Antibody variants against a Streptomyces polyketide synthesis cyclase

Our target is a polyketide synthesis cyclase from Streptomyces: MADRILIVARMAPDNAEKVAALFAASDEQSLPADLGVTRRELFRYQDDLYFHLVEFAGDADRAMAAARIREDFRQLCADLDPLIRPYDPVTWRSPADATATPFYRWTPEEGALRP

Our starting antibody Fv, numbered sequentially along each chain, is: VH: EVQLVESGGGLVQPGGSLRLSCAASGFTFSKFLMNWVRQAPGKGLEWVGEIEGKILSYTTHYAESVKGRFTISRDDSKNSLYLQMNSLKTEDTAVYYCARLLRGYGPNPDSNENENPWGQGTTVTVSS VL: DIVMTQTPLSLSVTPGQPASISCKSSQSLMGLFSLNYLNWVLQKPGQSPQRLIYEASNRASGVPDRFSGSGSGTDFTLKISRVEAEDVGVYYCMQNLYQVTFGQGTKLEIK

Co-folded model of the target and the binder:
């Protein structure tokens, strides 16, 4: 069962190439395969909006829980943190605050779903 | 086992130039952002600038007080960090440290690579 | 630039007594993954700086357990549960989320 996460944050436009380079280096290693990542797409919008769509072959929540204790993942996060900021730093408490809430999905195979 | 050793300090007149070197050992130098930090006599620590590792294309950033006068470079084949200082002023008088200032655990938490070494410092004196 | 403000700027402590140093940052040091990029650095007399605490609360290798760090966001504290003679020096808080900045330093002396 495929699953996906959409992360929403802020990123200065000048940081896009740096962020892409960090993910490219990390994605050449074992981390994405070990977590079951099947797709990663990064988007920017307007001045500083940042979107990261990541798709997993399995359960995304389990994959993210496993990722949080991996040293390579934690180092990637530390490398990214100077480049990508919380969407609303006043209300920021945890990574869950960056995760969009799904409310509708449709595919030809599954039909309409209300998550 | 992780070490940083600065050299190249000395006495120089205002308007002069000096090049500092920092030799690194005990870690994979090319992976890491490196920093120069200075300390004027009797004063606190002041960040001078940084140079990114290979993944981020060796991008540099500088404190406003040195921008345009100082240039940071590195040679990964020699495990060496450099600070070229031009148009020196008396307020540049300080002990200069090279340092690795990791944000996170580092690439190998079970080894010395998760340390933040500082060198012993090299003294630059700018006076007439 | 992120401004780091330490209080007090000096401490005189009887050996065996506790000490506490406060550091406040002008912006949150918490990243997207809830890490706080606040470090404590000690410079002993005549020596290079050395890292004591990273990520607000983690002791660096070889640092005695009498040192502890706490705090989140903008407010951070370093505590020494029992000050010893070897603890003399200047303590700096330092942020490394963005371009590195240091607090003014807190000089710790034994009385």
């Amino acid at each position: 069962m495929a699953d996906r996460i959409l992360i929403v944050a802020r990123m200065a436009p000048d940081n896009a190439e740096k962020v892409a380079a960090l993910f490219a280096a990390s994605d050449e290693q074992s981390l994405p395969a070990d977590l079951g990542v099947t797709r990663r797409e990064l988007f920017r919008y307007q001045d500083d909006l940042y979107f990261h769509l990541v798709e997993f072959a399995g359960d995304a929540d389990r994959a993210m829980a496993a990722a949080r204790i991996r040293e390579d993942f934690r180092q990637l996060c530390a490398d990214l943190d100077p480049l990508i900021r919380p969407y609303d730093p006043v209300t920021w408490r945890s990574p869950a605050d960056a995760t969009a809430t799904p409310f509708y999905r449709w595919t030809p195979e599954e039909g309409a779903l209300r998550p | 086992e992780v070490q940083l050793v600065e050299s190249g300090g000395g006495l120089v007149q205002p308007g002069g130039s000096l090049r500092l070197s920092c030799a690194a050992s005990g870690f994979t130098f090319s992976k890491f952002l490196m920093n120069w930090v200075r300390q004027a006599p009797g004063k606190g620590l002041e960040w001078v600038g940084e140079i990114e590792g290979k993944i981020l294309s060796y991008t540099t950033h500088y404190a406003e007080s040195v921008k345009g006068r100082f240039t940071i470079s590195r040679d990964d084949s020699k495990n060496s960090l450099y600070l070229q200082m031009n148009s020196l002023k008396t307020e540049d008088t300080a002990v200069y440290y090279c340092a690795r200032l990791l944000r996170g655990y580092g690439p190998n938490p079970d080894s010395n690579e998760n340390e933040n070494p500082w060198g012993q410092g090299t003294t630059v004196t700018v006076s007439s | 630039d992120i401004v780091m403000t330490q209080t007090p700027l000096s401490l005189s402590v009887t050996p065996g007594q506790p000490a506490s140093i406060s550091c406040k940052s002008s912006q949150s040091l918490m990243g997207l993954f809830s890490l706080n990029y606040l470090n404590w650095v000690l410079q002993k007399p005549g020596q290079s700086p050395q890292r004591l605490i990273y990520e607000a609360s983690n002791r660096a290798s070889g640092v005695p357990d009498r040192f502890s760090g706490s705090g989140s966001g903008t407010d951070f504290t370093l505590k020494i549960s029992r000050v010893e003679a070897e603890d003399v020096g200047v303590y700096y808080c330092m942020q490394n989320l963005y371009q590195v900045t240091f607090g003014q330093g807190t000089k710790l002396e034994i009385k």

Every structure and outcome here comes from a model's prediction, not from an experiment.

We begin with light-chain Leu32 to Ile and Tyr37 to Phe. Predicted engagement of the target wanes sharply. Leu32 had rested against target Ile84 and Trp92, while its backbone and Tyr37 both hydrogen-bonded to target Asp81. Phe lacks the hydroxyl and Ile branches closer to the backbone, so either could be responsible, but the variant cannot be placed reliably. The start remains the running best.

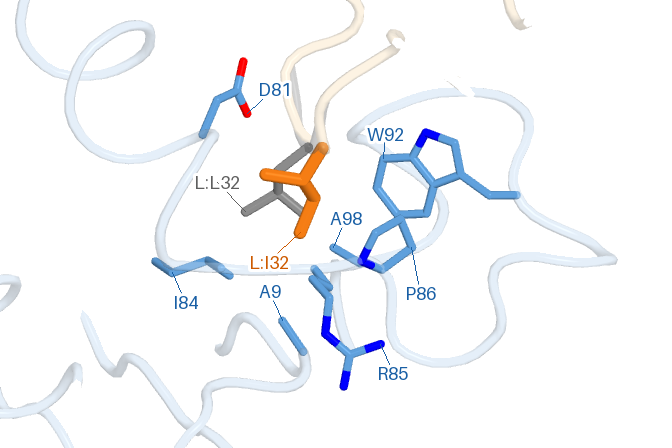
Light-chain Leu32 to Ile, with the old side chain gray, the new one orange, and target residues including Asp81, Ile84 and Trp92 blue. Here and below, any dashes link polar atoms that lie close in one sampled model; a bond that most other predictions lack is treated as absent in the text.

Next comes heavy-chain Gly104 to Val, in CDR-H3. Predicted binding is improved. Glycine only grazed target Gln75 and Ala78, whereas valine sits against both, probably filling a gap beside that helix. Light-chain Leu35 also reaches target Ala78, while heavy-chain Pro109 leaves target Glu71. We carry Val104 forward.

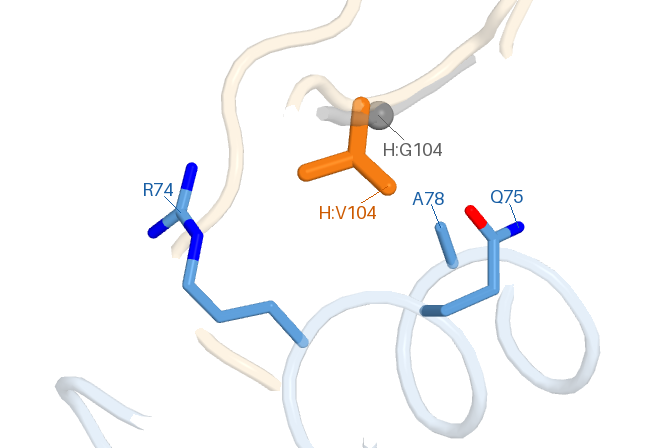
Heavy-chain Gly104 to Val, beside target Arg74, Gln75 and Ala78.

Checked in silico, heavy-chain Arg103 to Asn looks like a large downgrade. Arginine had lain against target Ala78 and Pro82. Asparagine may be too short to cover that nonpolar patch, though we have no trustworthy structure to confirm it. We keep the arginine.

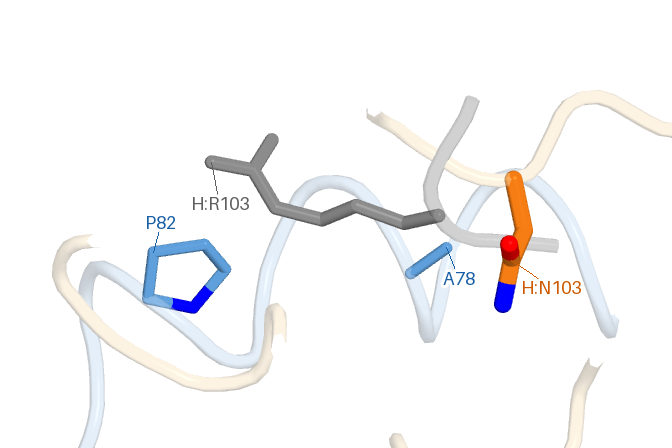
Heavy-chain Arg103 to Asn, beside target Ala78 and Pro82.

Now take heavy-chain Leu56 to Trp with light-chain Leu97 to Met. Modelled engagement wanes, and the antibody shifts. Leu56 had touched target Lys18 and Leu22; the tryptophan instead meets target Met11, Ala12, Leu83 and Arg85. Light-chain residue 97 trades target Asp81 for Trp92, and heavy-chain Ile55 loses its helix contacts. New interactions, including a salt bridge from heavy-chain Glu52 to target Arg85, apparently fail to compensate. Neither mutation stays.

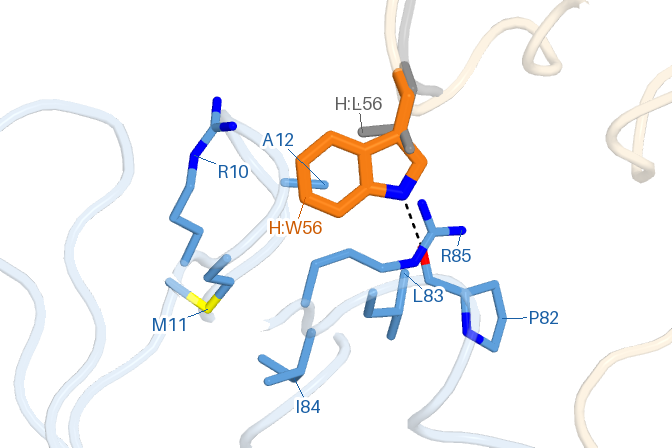
Heavy-chain Leu56 to Trp near target Met11, Ala12, Leu83 and Arg85, with the old binder laid onto the new pose.

The next design pairs light-chain Gly31 to Asp with Tyr37 to Arg. Predicted binding is severely impaired, and no dependable arrangement emerges. Gly31 had skirted target Asp81, which a new carboxylate might repel. The tyrosine that lay against target Ala78 and Asp81 is also gone. We cannot separate these effects, and the running best stands.

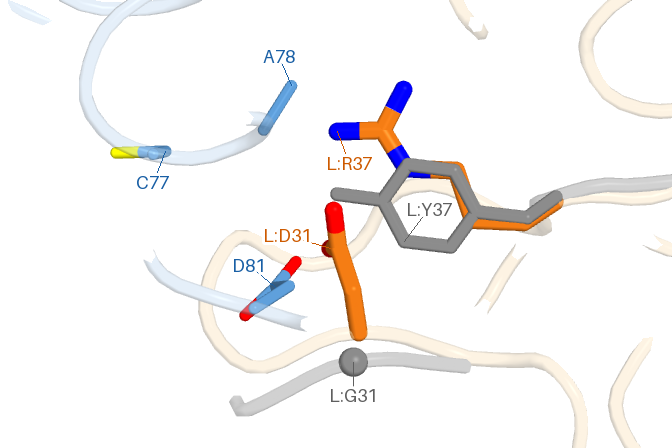
Light-chain Tyr37 to Arg and Gly31 to Asp, laid onto the earlier pose, with target Cys77, Ala78 and Asp81.

Consider light-chain Gly31 to Lys, Leu35 to Val and Glu55 to Asp together. In silico, this looks like a major downgrade. Leu35 had touched target Ala78, and Glu55 had formed a salt bridge with target Arg74. Shorter replacements may not reach, and lysine may crowd the glycine's site, but the variant's placement is uncertain. We drop all three.

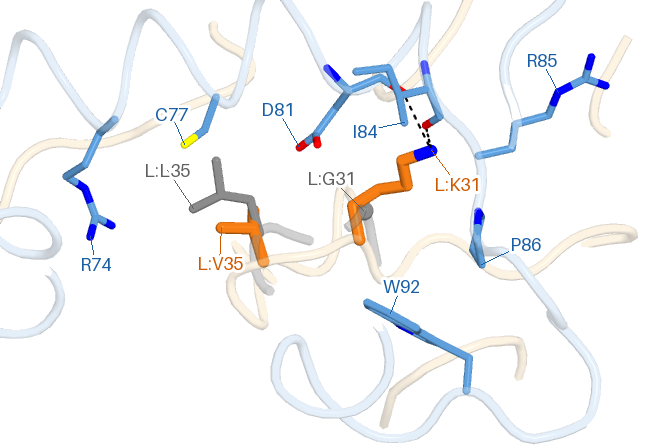
Light-chain Gly31 to Lys and Leu35 to Val, with target residues including Cys77, Asp81 and Trp92.

Now we combine heavy-chain Pro107 to Tyr and Glu115 to Lys with light-chain Ser34 to Gly. Predicted engagement intensifies. Proline had simply touched target Glu71. Tyrosine lies against target Ile69 and Glu71, hydrogen-bonding to the backbone of Ile69 and, through its own backbone, to Glu71. Heavy-chain residue 115 has no lasting contact in either form, light-chain residue 34 eases off target Pro95, and the backbone of light-chain Met30 gains a hydrogen bond to target Trp92. No single mutation can claim the credit, and all three enter the running best.

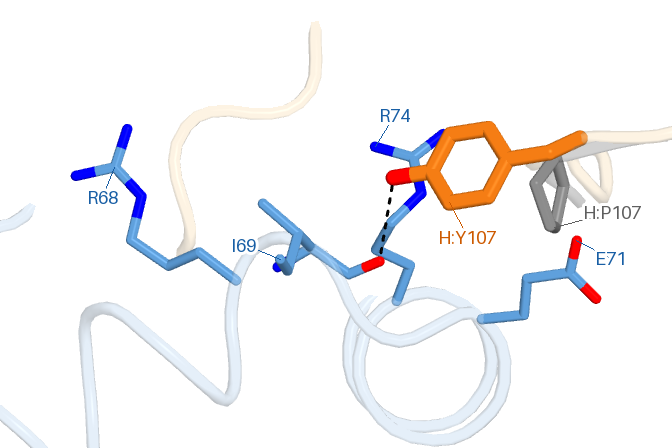
Heavy-chain Pro107 to Tyr, beside target Arg68, Ile69, Glu71 and Arg74.

Under heavy-chain Arg103 to Tyr and light-chain Met30 to Phe, computed binding is greatly impaired. Rings replace flexible side chains, the first beside target Ala78 and Pro82, the second beside target Trp92. They may fit poorly, but without a credible complex we cannot say which matters. Both are discarded.

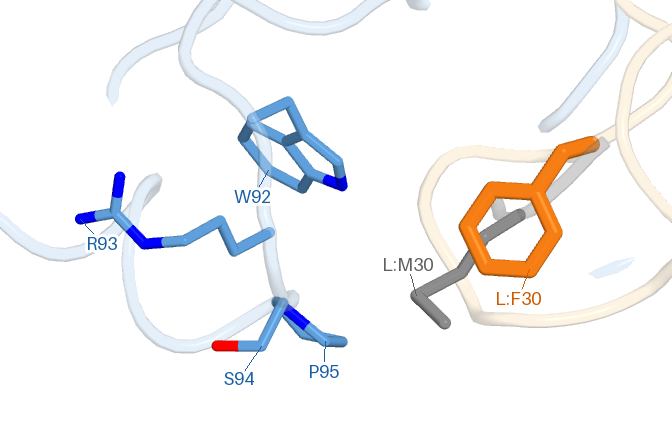
Light-chain Met30 to Phe, beside target Trp92, Arg93, Ser94 and Pro95.

What about heavy-chain Tyr107 to Glu? In silico, it looks like a wash. Glutamate only brushes target Ile69 and Glu71, and the hydrogen bonds disappear, so the contacts do not explain this result. It cautions us against crediting the earlier gain to the tyrosine ring. The running best keeps Tyr107.

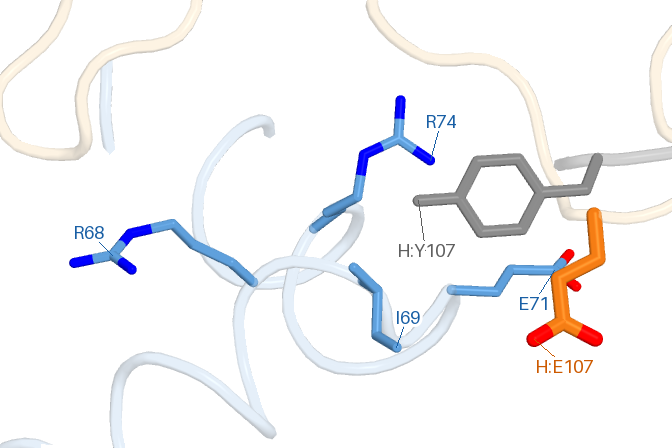
Heavy-chain Tyr107 to Glu, beside target Arg68, Ile69, Glu71 and Arg74.

With heavy-chain Arg103 to Val, predicted engagement wanes steeply. Valine keeps no stable hold where arginine covered target Ala78 and Pro82, and light-chain Leu35 loses Ala78 too. Taken with the asparagine and tyrosine designs, this suggests a need for a long, flexible side chain, perhaps also for its charge. Arg103 stays.

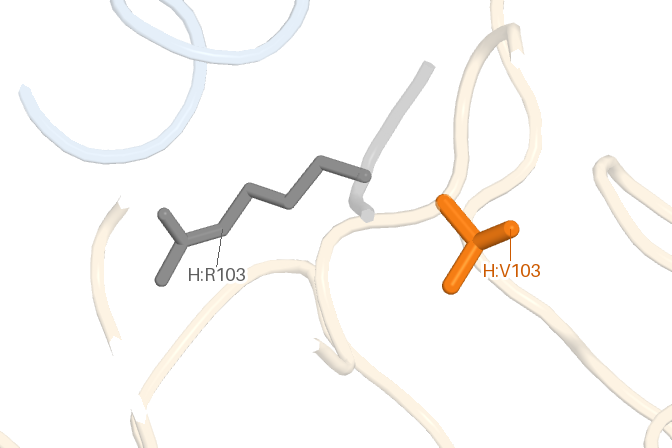
Heavy-chain Arg103 to Val, with the old binder laid onto the new pose and no target residue near enough to draw.

We turn to light-chain Gly31 to Ile. Modelled binding is impaired. Glycine hardly met target Asp81 and Trp92, while isoleucine settles against target Arg85 and Pro86, so added contact is no guarantee of progress. Perhaps this loop needs glycine's backbone freedom, which would also fit the designs carrying Asp or Lys here. We retain Gly31.

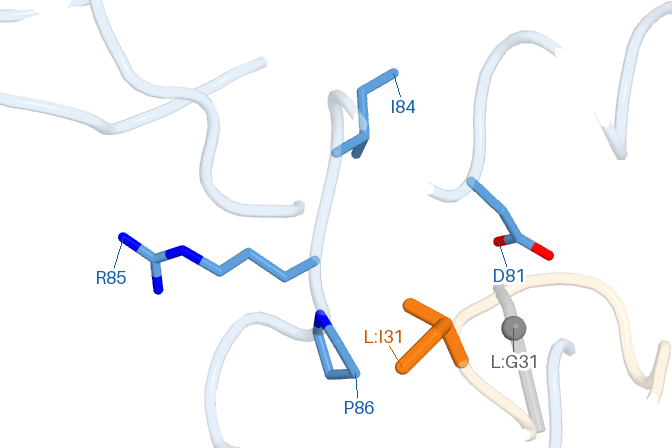
Light-chain Gly31 to Ile, beside target Asp81, Ile84, Arg85 and Pro86.

Next are heavy-chain Tyr105 to Gln and light-chain Ser28 to Ile. Checked computationally, the pair looks like an upgrade. Heavy-chain residue 105 only skims target Arg74 before and after. Isoleucine, however, leans on target Trp92, which serine scarcely reached, and light-chain Leu32 and Leu35 pick up target Ala98 and Cys77, respectively. Nonpolar cover for the tryptophan is a plausible reason, although neither mutation is tested alone. Both go forward.

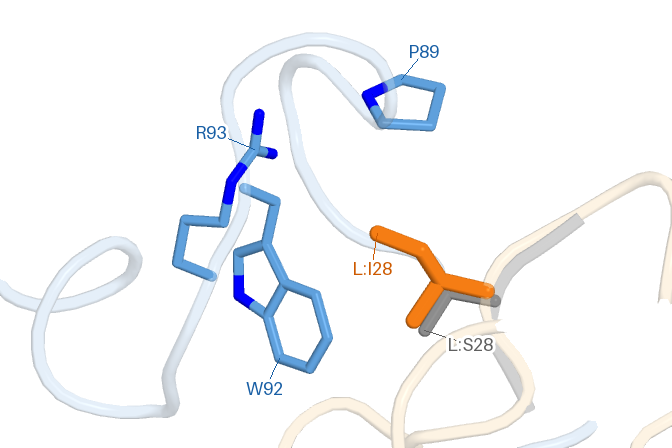
Light-chain Ser28 to Ile, beside target Pro89, Trp92 and Arg93.

Now heavy-chain Val104 goes to Asp. Predicted engagement falls dramatically. Valine had nestled against target Arg74, Gln75 and Ala78; aspartate keeps only Arg74, forming a salt bridge. Heavy-chain Tyr107 also loses its hydrogen bonds. The charge pair probably cannot repay the lost packing and the cost of stripping water from a carboxylate. Val104 remains.

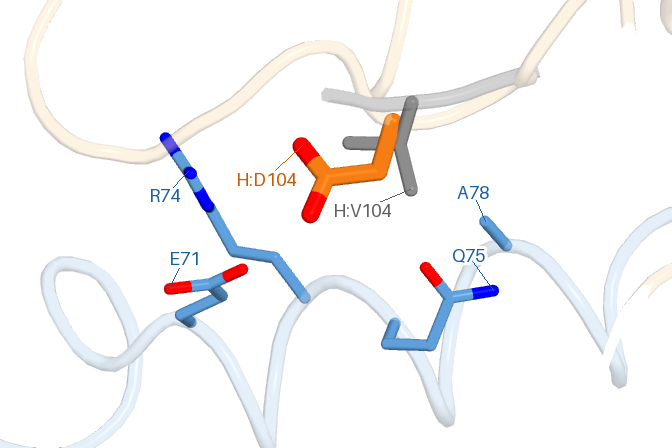
Heavy-chain Val104 to Asp, beside target Glu71, Arg74, Gln75 and Ala78.

Under heavy-chain Ile55 to Val and Leu56 to Asn, with light-chain Leu97 to Lys, expected binding is impaired. The heavy-chain pair had covered target Leu22, with Leu56 also on target Lys18, and Leu97 had met target Asp81. Now Val55 and Lys97 make no persistent contact, and Asn56 merely grazes the surface. Lost nonpolar packing is the likely cost, and we keep none of these mutations.

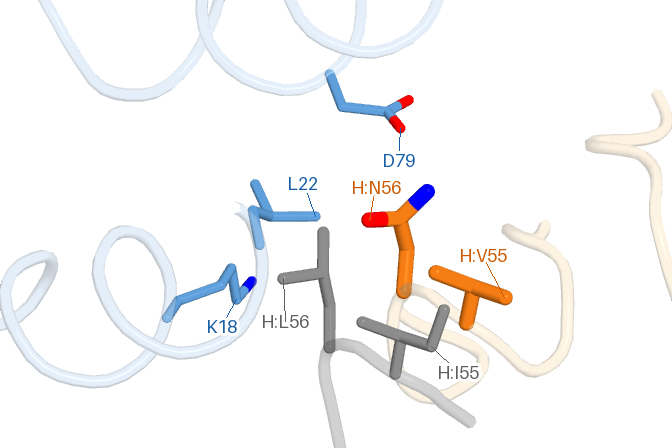
Heavy-chain Leu56 to Asn and Ile55 to Val, beside target Lys18, Leu22 and Asp79.

Take light-chain Leu32 to Val, Tyr37 to Leu and Tyr98 to His. In silico, this looks like a severe downgrade. Leu32 had fitted among target Ala9, Ile84 and Ala98, Tyr37 had hydrogen-bonded to target Asp81, and Tyr98 had covered target Pro82 and Arg85. Each replacement is smaller and may leave a gap, though no reliable pose shows this. The running best is unchanged.

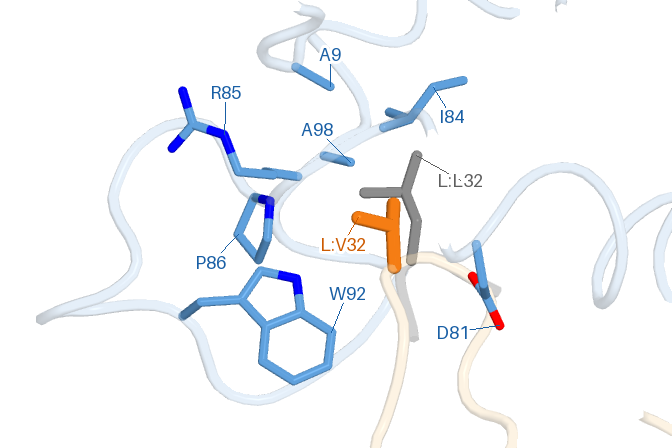
Light-chain Leu32 to Val, with target residues including Ala9, Asp81, Ile84 and Ala98.

The best design overall carries heavy-chain Gly104 to Val, Tyr105 to Gln, Pro107 to Tyr and Glu115 to Lys, plus light-chain Ser28 to Ile and Ser34 to Gly. Its interface is confidently modelled, and its predicted binding is far better than the start's. Here is its sequence: VH: EVQLVESGGGLVQPGGSLRLSCAASGFTFSKFLMNWVRQAPGKGLEWVGEIEGKILSYTTHYAESVKGRFTISRDDSKNSLYLQMNSLKTEDTAVYYCARLLRVQGYNPDSNENKNPWGQGTTVTVSS VL: DIVMTQTPLSLSVTPGQPASISCKSSQILMGLFGLNYLNWVLQKPGQSPQRLIYEASNRASGVPDRFSGSGSGTDFTLKISRVEAEDVGVYYCMQNLYQVTFGQGTKLEIK

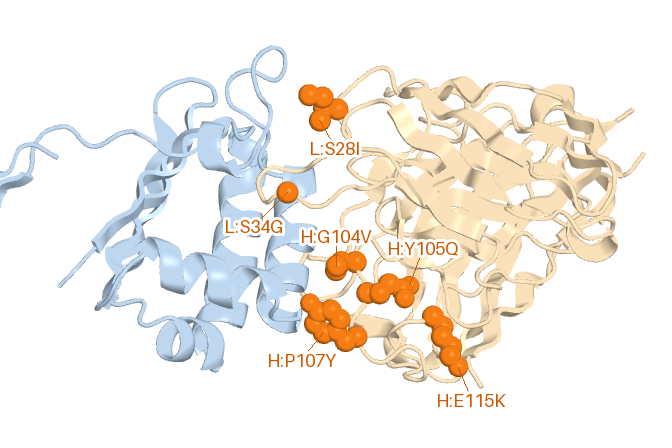
The whole final complex, with the target pale blue, the binder pale orange and side chains that differ from the start as orange spheres.

So what does this target want? Along the target helix from Arg74 to Pro82, the predictions favor a long arginine at heavy-chain 103 and a compact, nonpolar valine at 104, both supported by single mutations. They also favor glycine at light-chain 31, while heavy-chain 107 accepts either Tyr or Glu.

Less certainly, since these positions change only in groups, the predictions favor aliphatic side chains at heavy-chain 55 and 56 against target Leu22, at light-chain 28 against target Trp92, and at light-chain 32 and 35 against target Ile84 and Ala78. They likewise favor keeping light-chain Tyr37 and Leu97 at target Asp81, light-chain Tyr98 over target Pro82, and light-chain Glu55 paired with target Arg74.

They argue against shortening heavy-chain Arg103, putting an acid at heavy-chain 104, enlarging light-chain Gly31, or trading established packing for an attractive new salt bridge.